User: The target is a bacterial antitoxin VbhA domain-containing protein, or possibly one domain of it, and the binder is a nanobody.

Target sequence: MGIKNDIEKFASDHKIALRDYQKSNLRNIEREYDGGKIDKDGVVNKVAFELKKEGRLLSSGEMRELKGKLH

Starting nanobody: QVQLVESGGGLVQAGGSLRLSCAASGRTVSSYTVGWFRQAPGKEREFVAAILSGDGSTYYADSVKGRFTISRDNAKNTVYLQMNSLKPEDTAVYYCAAKTESSGYGRAERYQYWGQGTQVTVSS

Modelled complex:
Amino acid sequence: MGIKNDIEKFASDHKIALRDYQKSNLRNIEREYDGGKIDKDGVVNKVAFELKKEGRLLSSGEMRELKGKLH
Amino acid sequence: QVQLVESGGGLVQAGGSLRLSCAASGRTVSSYTVGWFRQAPGKEREFVAAILSGDGSTYYADSVKGRFTISRDNAKNTVYLQMNSLKPEDTAVYYCAAKTESSGYGRAERYQYWGQGTQVTVSS
């Protein structure tokens, strides 16, 4: 189980529908994290940017929740 | 408990090649994700390459793609790092490390078992 699954569960828990291009970008984010290029804060920032593209702005509380769900 | 011993380091001219070995004992190496990390003086330890437990998928740092190849020989219980087209920037102590999970393959803090390291020095 990887952080892409953690992000998708977070999205599902918050009723966020992910577009296909966003799912592809989550695979890239996961690869960056697993390969050590970014830390968990970097993951959260990139996910927040992805969701903003479709008009979903995460609160600071939601960003902390997401970070806490990343394995 | 798996124990890891690196070997094969040395002095080589730029453009040359070396093969590092990571010999495992105590457990079957294919049960682990094995990563190579390196550390140059005054720098943080950095990810080089990994071979994942199970299917043996491989991953590389951008700085070594196309030049380095990680492989596993299950009969010898050993993981290799073939290093070609070496540059002075590759000079470092190289460590092999092992962990059970495949995720986080490039994150040194995720690795439980570490070898003692082998010095690689690339001269111009």
């Amino acid at each position: 189980m990887g952080i892409k699954n953690d992000i998708e569960k977070f999205a599902s828990d918050h009723k966020i529908a992910l577009r296909d291009y966003q799912k592809s970008n989550l695979r890239n984010i996961e690869r960056e994290y697993d390969g050590g290029k970014i830390d968990k804060d970097g993951v959260v920032n990139k996910v927040a940017f992805e969701l903003k593209k479709e008009g979903r702005l995460l609160s600071s509380g939601e960003m902390r929740e997401l970070k806490g769900k990343l394995h | 408990q798996v124990q890891l011993v690196e070997s094969g380091g040395g002095l080589v001219q730029a453009g040359g090649s070396l093969r590092l070995s990571c010999a495992a004992s105590g457990r079957t190496v294919s049960s682990y994700t094995v990563g190579w990390f390196r550390q140059a003086p005054g720098k943080e330890r950095e990810f080089v390459a990994a071979i994942l437990s199970g299917d043996g998928s491989t991953y590389y740092a951008d700085s070594v793609k196309g030049r380095f190849t990680i492989s596993r020989d299950n009969a010898k219980n050993t993981v290799y790092l073939q290093m070609n087209s070496l540059k002075p920037e590759d000079t470092a102590v190289y460590y092999c490390a092992a962990k059970t999970e495949s995720s986080g393959y490039g994150r040194a803090e995720r690795y439980q078992y570490w070898g003692q390291g082998t010095q690689v020095t690339v001269s111009s």

Where is the site?

Advisor: It centres on the target's helical Y33, D34 and G35 and the loop from G36 to I38, with H71 nearby. The nanobody's CDR3 backbone hydrogen-bonds to D34, its R107 and R110 also reach the target, and its framework D62 forms a salt bridge with target K37. Numbering is sequential along each chain, with no antibody scheme. All structures and binding effects here come from computer models, and none is measured.

User: I'll put nanobody residues first and their target partners after. Y105, in CDR3, packs against D34 and G35 and hydrogen-bonds to D34, backbone to backbone. Does Y105W do anything to binding at all?

Advisor: Yes, it is predicted to strengthen it greatly. Tryptophan keeps those contacts and also reaches target R31, so its broader ring probably covers more of the helix. This mutant becomes the working design.

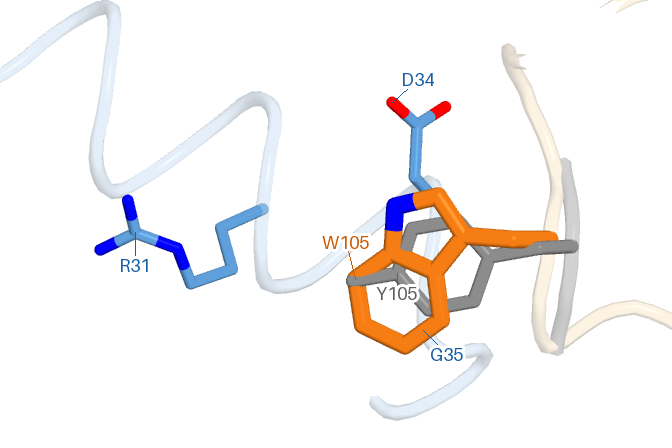
Y105W beside target R31, D34 and G35, with the old side chain gray, the new one orange and target residues blue. Dashes in these pictures mark polar contacts in a single prediction; the text counts only contacts that most of the models share.

User: Next to W105, G106 also bonds to D34's backbone, while R107 bonds to the backbones of Y33 and I38 and packs against Y33 and G36. Does the W105M, G106T, R107K mutant lose affinity for the target?

Advisor: Yes, much of the predicted affinity is lost. The model cannot place it reliably, so there are no new contacts to read. The mutations disturb the centre of the interface together, and their effects can't be separated.

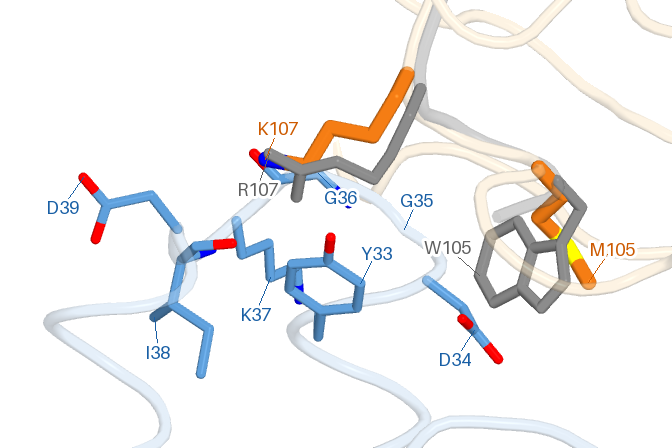
R107K and W105M overlaid on the earlier pose, near target Y33 through D39.

User: D55 in CDR2 has no lasting contact. In CDR3, S103 grazes D34, and G104 bonds to it through its own backbone. Tell me whether D55S, S103K and G104Y together affect how the nanobody binds.

Advisor: They seem to: modelled binding improves. K103 forms a salt bridge with target E30 and packs against G2. Y104 keeps the backbone bond and rests against Y33 and H71. S55 stays out of contact, and R110 loses a hydrogen bond to Y33. The charge pair and added packing are plausible causes, though this mutant isolates neither. All three mutations join the working design.

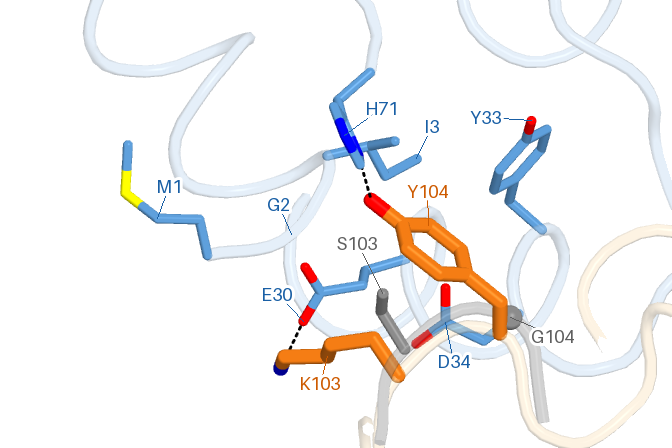
G104Y and S103K near target G2, E30, Y33, D34 and H71.

User: G106 has its backbone bond to D34, and R110, further along CDR3, bonds to H71's backbone. Does G106Y with R110G do anything to binding?

Advisor: Yes, it weakens it sharply in the prediction, and no dependable pose emerges. Tyrosine may crowd a spot where glycine lets the backbones meet, while glycine at 110 has no side chain to reach the target. Either could be responsible.

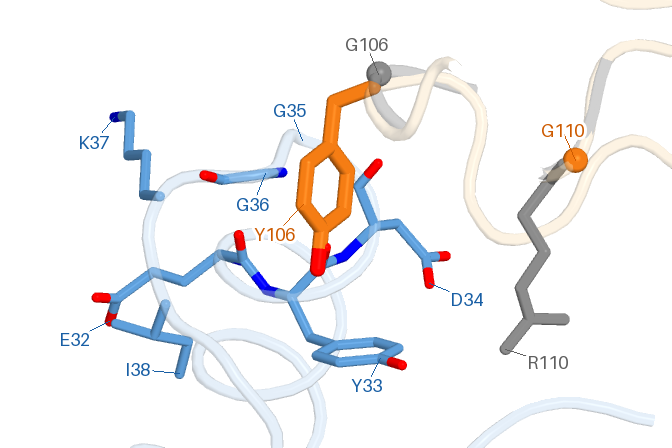
G106Y and R110G overlaid on the earlier pose, near target E32 through I38.

User: V29 in CDR1 makes no consistent contact. Does the V29I mutant lose affinity?

Advisor: No, predicted affinity is about the same. Isoleucine doesn't engage the target either, which probably explains why the extra carbon matters so little. The working design keeps valine.

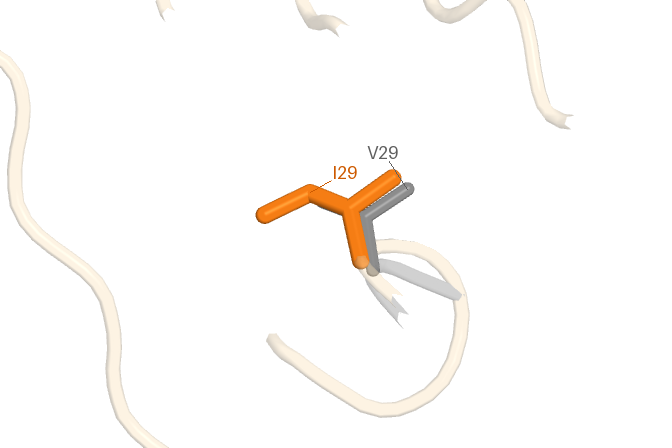
V29I, with no target residue near enough to be drawn.

User: R107 bonds to the backbones of Y33 and I38 and lies against Y33 and G36. Tell me whether R107L affects binding.

Advisor: It seems to: computed binding weakens greatly, with no credible pose. Arginine's long side chain ends in a group that can donate hydrogen bonds to backbone carbonyls. Leucine is shorter and has no such donors, so this mutation probably removes an anchor.

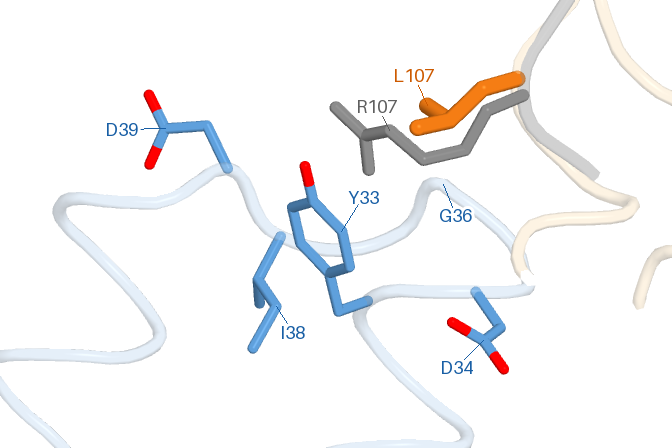
R107L overlaid on the earlier pose, near target Y33, D34, G36, I38 and D39.

User: G106, R107 and R110 bond to the target backbone at D34, at Y33 and I38, and at H71, respectively. Does combining G106Y, R107K and R110G do anything?

Advisor: Yes, predicted binding is far weaker, and the placement is again uncertain. G106Y with R110G already does that, so this says little about lysine at 107.

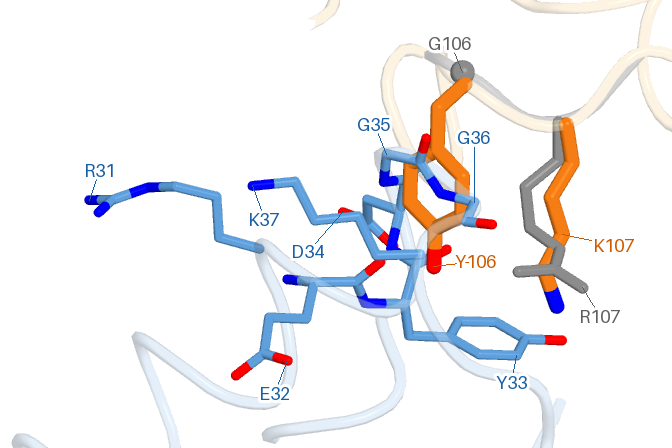
R107K and G106Y overlaid on the earlier pose, near target R31 through K37.

User: Y104 packs against Y33 and H71, W105 against R31, D34 and G35, and both bond to D34. R110 bonds to H71. Does the Y104L, W105Y, R110K mutant lose affinity?

Advisor: Yes, the predicted loss is large. L104 touches Y33 and D34 but gives up H71 and the backbone bond. Y105 keeps D34 and G35 but misses R31, and K110 finds no stable partner. K103 gains a salt bridge with D34 while leaving G2. The substitutions look conservative, yet their shorter reach probably loosens the interface in several places.

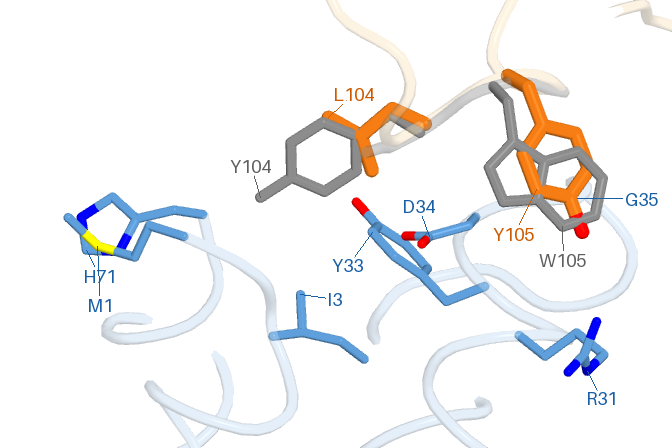
W105Y and Y104L near target R31, Y33, D34, G35 and H71.

User: Y104 rests against Y33 and H71, with its backbone bonded to D34. Tell me whether Y104W affects binding.

Advisor: It appears to: modelled binding weakens. Tryptophan keeps only the packing against Y33, and K103 loses its contact with G2. The larger ring may shift the loop, so what suits position 105 doesn't transfer to its neighbour. Y104 stays.

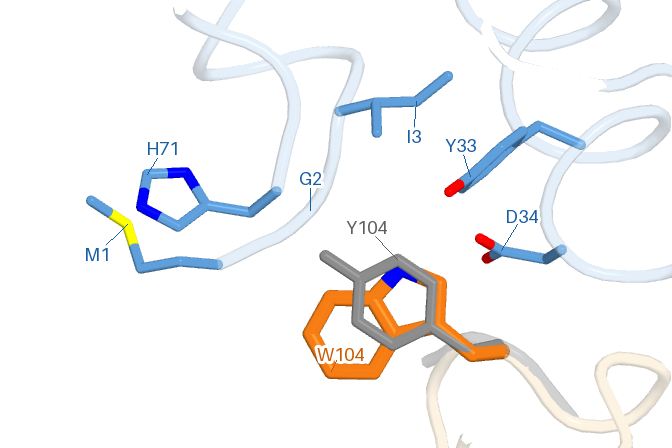
Y104W near target G2, Y33, D34 and H71.

User: Y104, W105 and G106 all bond to D34, with the rings also packing against Y33, H71, R31 and G35. Do Y104K, W105H and G106D together do anything to binding?

Advisor: Yes, they are expected to weaken it severely, and the model settles on no clear pose. The mutant trades large rings for more polar side chains and puts an acid near the target's acidic D34. Lost packing, repulsion and crowding could all contribute.

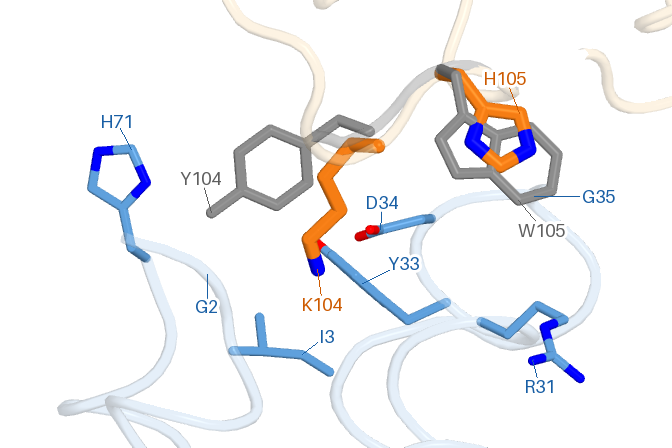
Y104K and W105H overlaid on the earlier pose, near target R31, Y33, D34, G35 and H71.

User: Neither Y59 in CDR2 nor E101 in CDR3 touches the target consistently. Does the Y59W, E101G mutant lose affinity?

Advisor: No, it gains predicted affinity. W59 now packs against target R31, which W105 stops touching, and G101 makes no lasting contact. A broad ring suits arginine's flat, charged end, but glycine could also help by letting CDR3 adjust, so the credit is uncertain.

Both mutations enter the working design. In its model, Y104 hydrogen-bonds to H71's backbone, R107 also packs against D34, and R110 bonds to Y33 again.

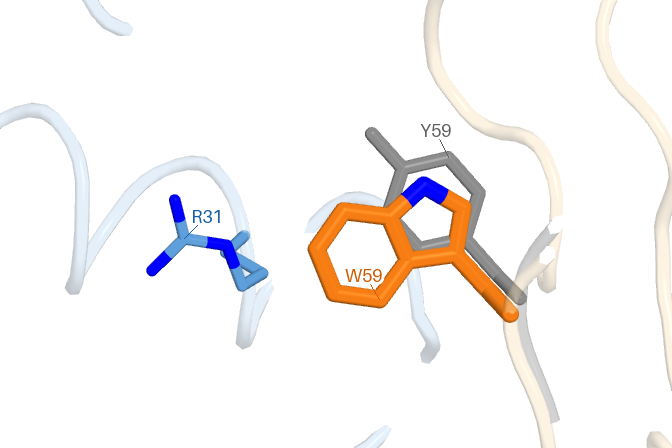
Y59W beside target R31.

User: So W59 lies against R31, K103 pairs with E30 and touches G2, and Y104 engages Y33, D34 and H71. Tell me whether restoring the starting residues with W59Y, K103S and Y104G affects binding.

Advisor: It seems to: predicted binding declines. Y59 only brushes R31, S103 only brushes M1 and D34, and G104 keeps just the backbone bond to D34. The lost packing and salt bridge probably matter, though their shares are unclear.

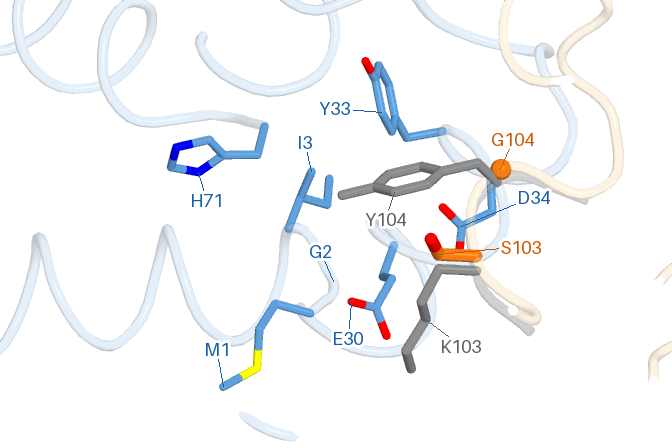
Y104G and K103S near target M1, G2, E30, Y33, D34 and H71.

User: Y104 packs against Y33 and bonds to D34 and H71. Does Y104G alone do anything?

Advisor: Yes, it weakens computed binding. The backbone bond to D34 survives, but the Y33 and H71 contacts go, so the tyrosine side chain itself contributes. With the tryptophan result, this suggests that position 104 needs a ring of fitting size, perhaps helped by its hydroxyl.

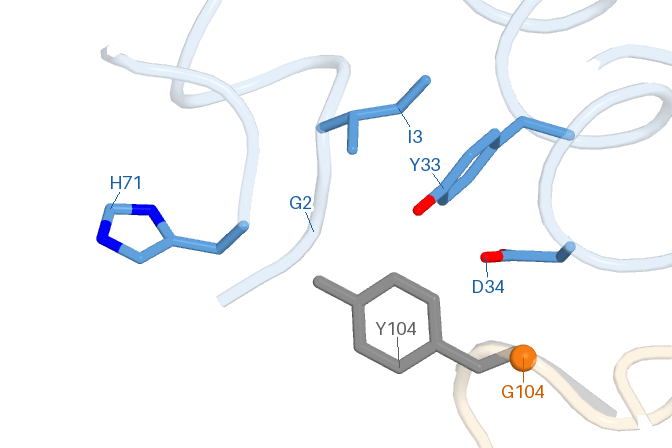
Y104G near target Y33, D34 and H71.

User: Beside Y104 and its contacts with Y33, D34 and H71, W105 bonds to D34 and covers D34 and G35. Does the Y104G, W105F mutant lose affinity?

Advisor: Yes, predicted affinity falls steeply, and no trustworthy pose remains. That is a bigger drop than with Y104G alone, so phenylalanine seems a poor substitute for tryptophan, at least when Y104 is gone. Its smaller ring may cover too little of the helix.

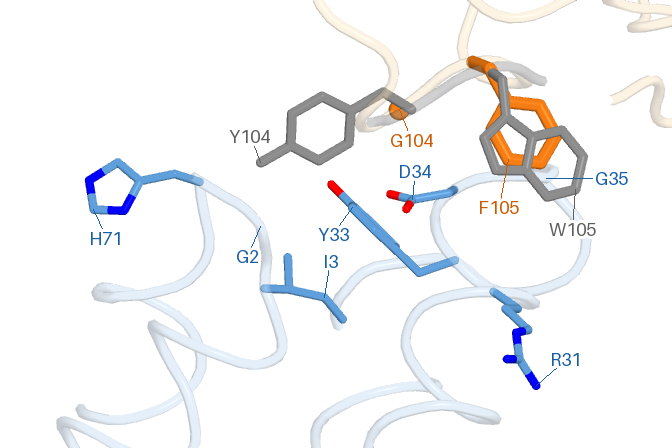
W105F and Y104G overlaid on the earlier pose, near target R31, Y33, D34, G35 and H71.

User: R107 bonds to the backbones of Y33 and I38 and packs against Y33, D34 and G36. Tell me whether R107K alone affects binding.

Advisor: It appears to: modelled binding is weaker, though less drastically than with leucine earlier. Lysine still bonds to and packs against Y33 but loses I38, D34 and G36, and Y104 loses its bond to H71. Positive charge evidently isn't enough. Arginine's wider, forked end probably spans backbone groups that lysine's amine cannot.

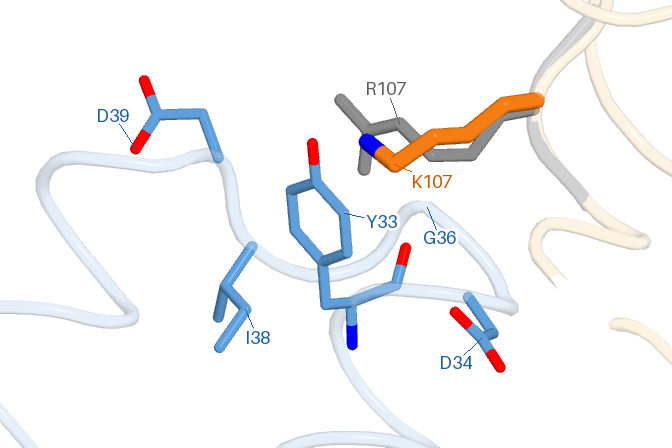
R107K near target Y33, D34, G36, I38 and D39.

User: Y104, R107 and R110 all contact Y33. Y104 also bonds to D34 and H71, R107 to I38, and R110 to H71. Do Y104L, R107K and R110E together do anything?

Advisor: Yes, they greatly weaken predicted binding. L104 merely packs against Y33, K107 packs against Y33 and G36, and E110 has no regular contact. The hydrogen bonds from these positions all disappear, which likely explains a loss beyond that of R107K alone.

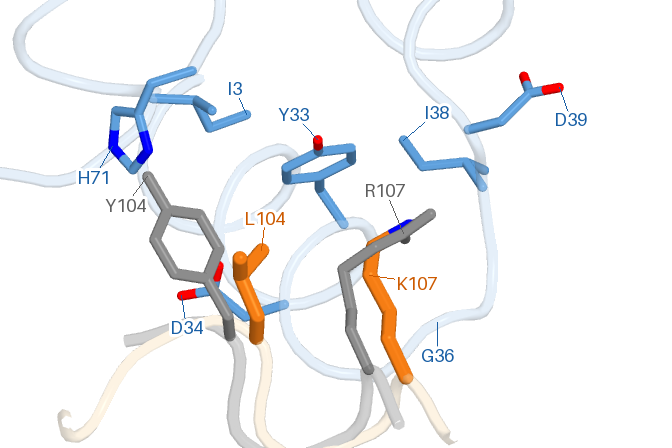
R107K and Y104L near target Y33, D34, G36, I38 and H71.

User: Take the same residues, with their bonds to Y33, D34, I38 and H71. Does the Y104G, R107M, R110L mutant lose affinity?

Advisor: Yes, the computed loss is large, and the model can't position the nanobody with confidence. Methionine and leucine offer nonpolar bulk but can't replace arginine's hydrogen bonds, and glycine removes the ring as well. The effects are probably cumulative.

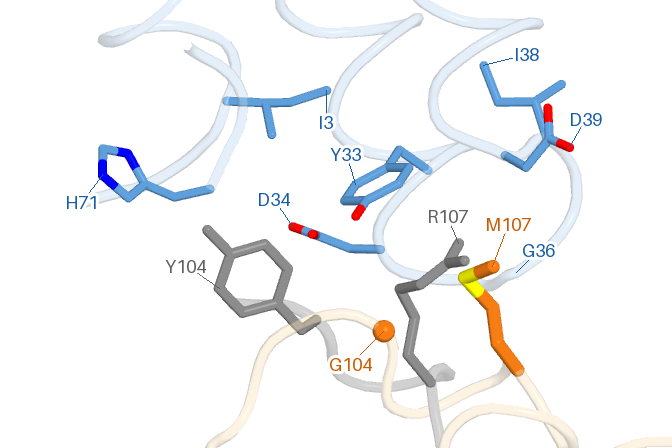
R107M and Y104G overlaid on the earlier pose, near target Y33, D34, G36, I38 and H71.

User: K103 pairs with E30 and touches G2, while W105 bonds to D34 and packs against D34 and G35. Tell me whether K103L with W105E affects binding.

Advisor: It seems to: predicted binding weakens greatly, with no convincing pose. Leucine cannot form the salt bridge, and glutamate replaces a broad ring with a negative charge beside target D34. Either change could do damage.

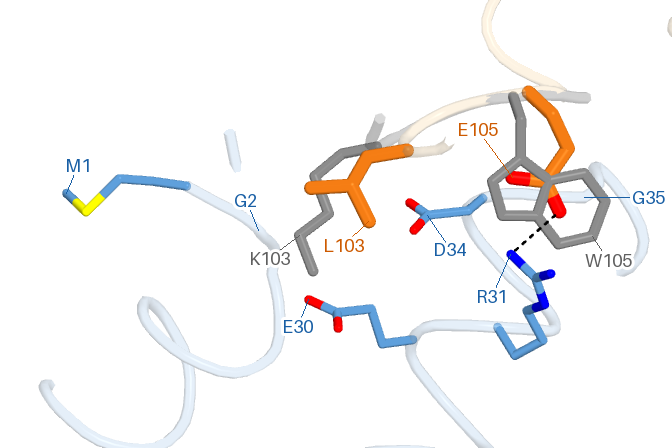
W105E and K103L overlaid on the earlier pose, near target G2, E30, D34 and G35.

User: Which design comes out best overall?

Advisor: The one carrying D55S, Y59W, E101G, S103K, G104Y and Y105W. It is predicted to bind far better than the starting nanobody, and its interface is modelled with confidence.

Final sequence: QVQLVESGGGLVQAGGSLRLSCAASGRTVSSYTVGWFRQAPGKEREFVAAILSGSGSTWYADSVKGRFTISRDNAKNTVYLQMNSLKPEDTAVYYCAAKTGSKYWGRAERYQYWGQGTQVTVSS

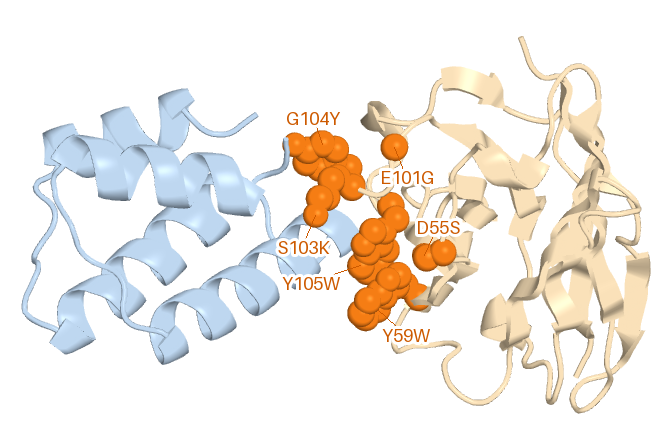
The whole final complex, with the target pale blue, the nanobody pale orange and side chains that differ from the start as orange spheres.

User: What does this target want from a binder?

Advisor: The predictions favor a CDR3 whose backbone at positions 104 to 106 hydrogen-bonds to target D34. On that stretch, they favor tyrosine at 104 to meet Y33 and H71, and tryptophan at 105 to cover D34 and G35. Position 107 wants arginine to bridge the backbones of Y33 and I38. Single mutations support each of these choices.

The predictions also favor glycine at 106, arginine at 110 for Y33 and H71, lysine at 103 for E30, and tryptophan at 59 for R31, although these positions only change alongside others. Framework D62 keeps its untested salt bridge with target K37, which also has the nanobody's like-charged K65 nearby.

They count against lysine or nonpolar residues at 107, glycine or tryptophan at 104, and smaller rings at 105. More tentatively, avoid bulk at 106, acids near target D34, and replacing R110.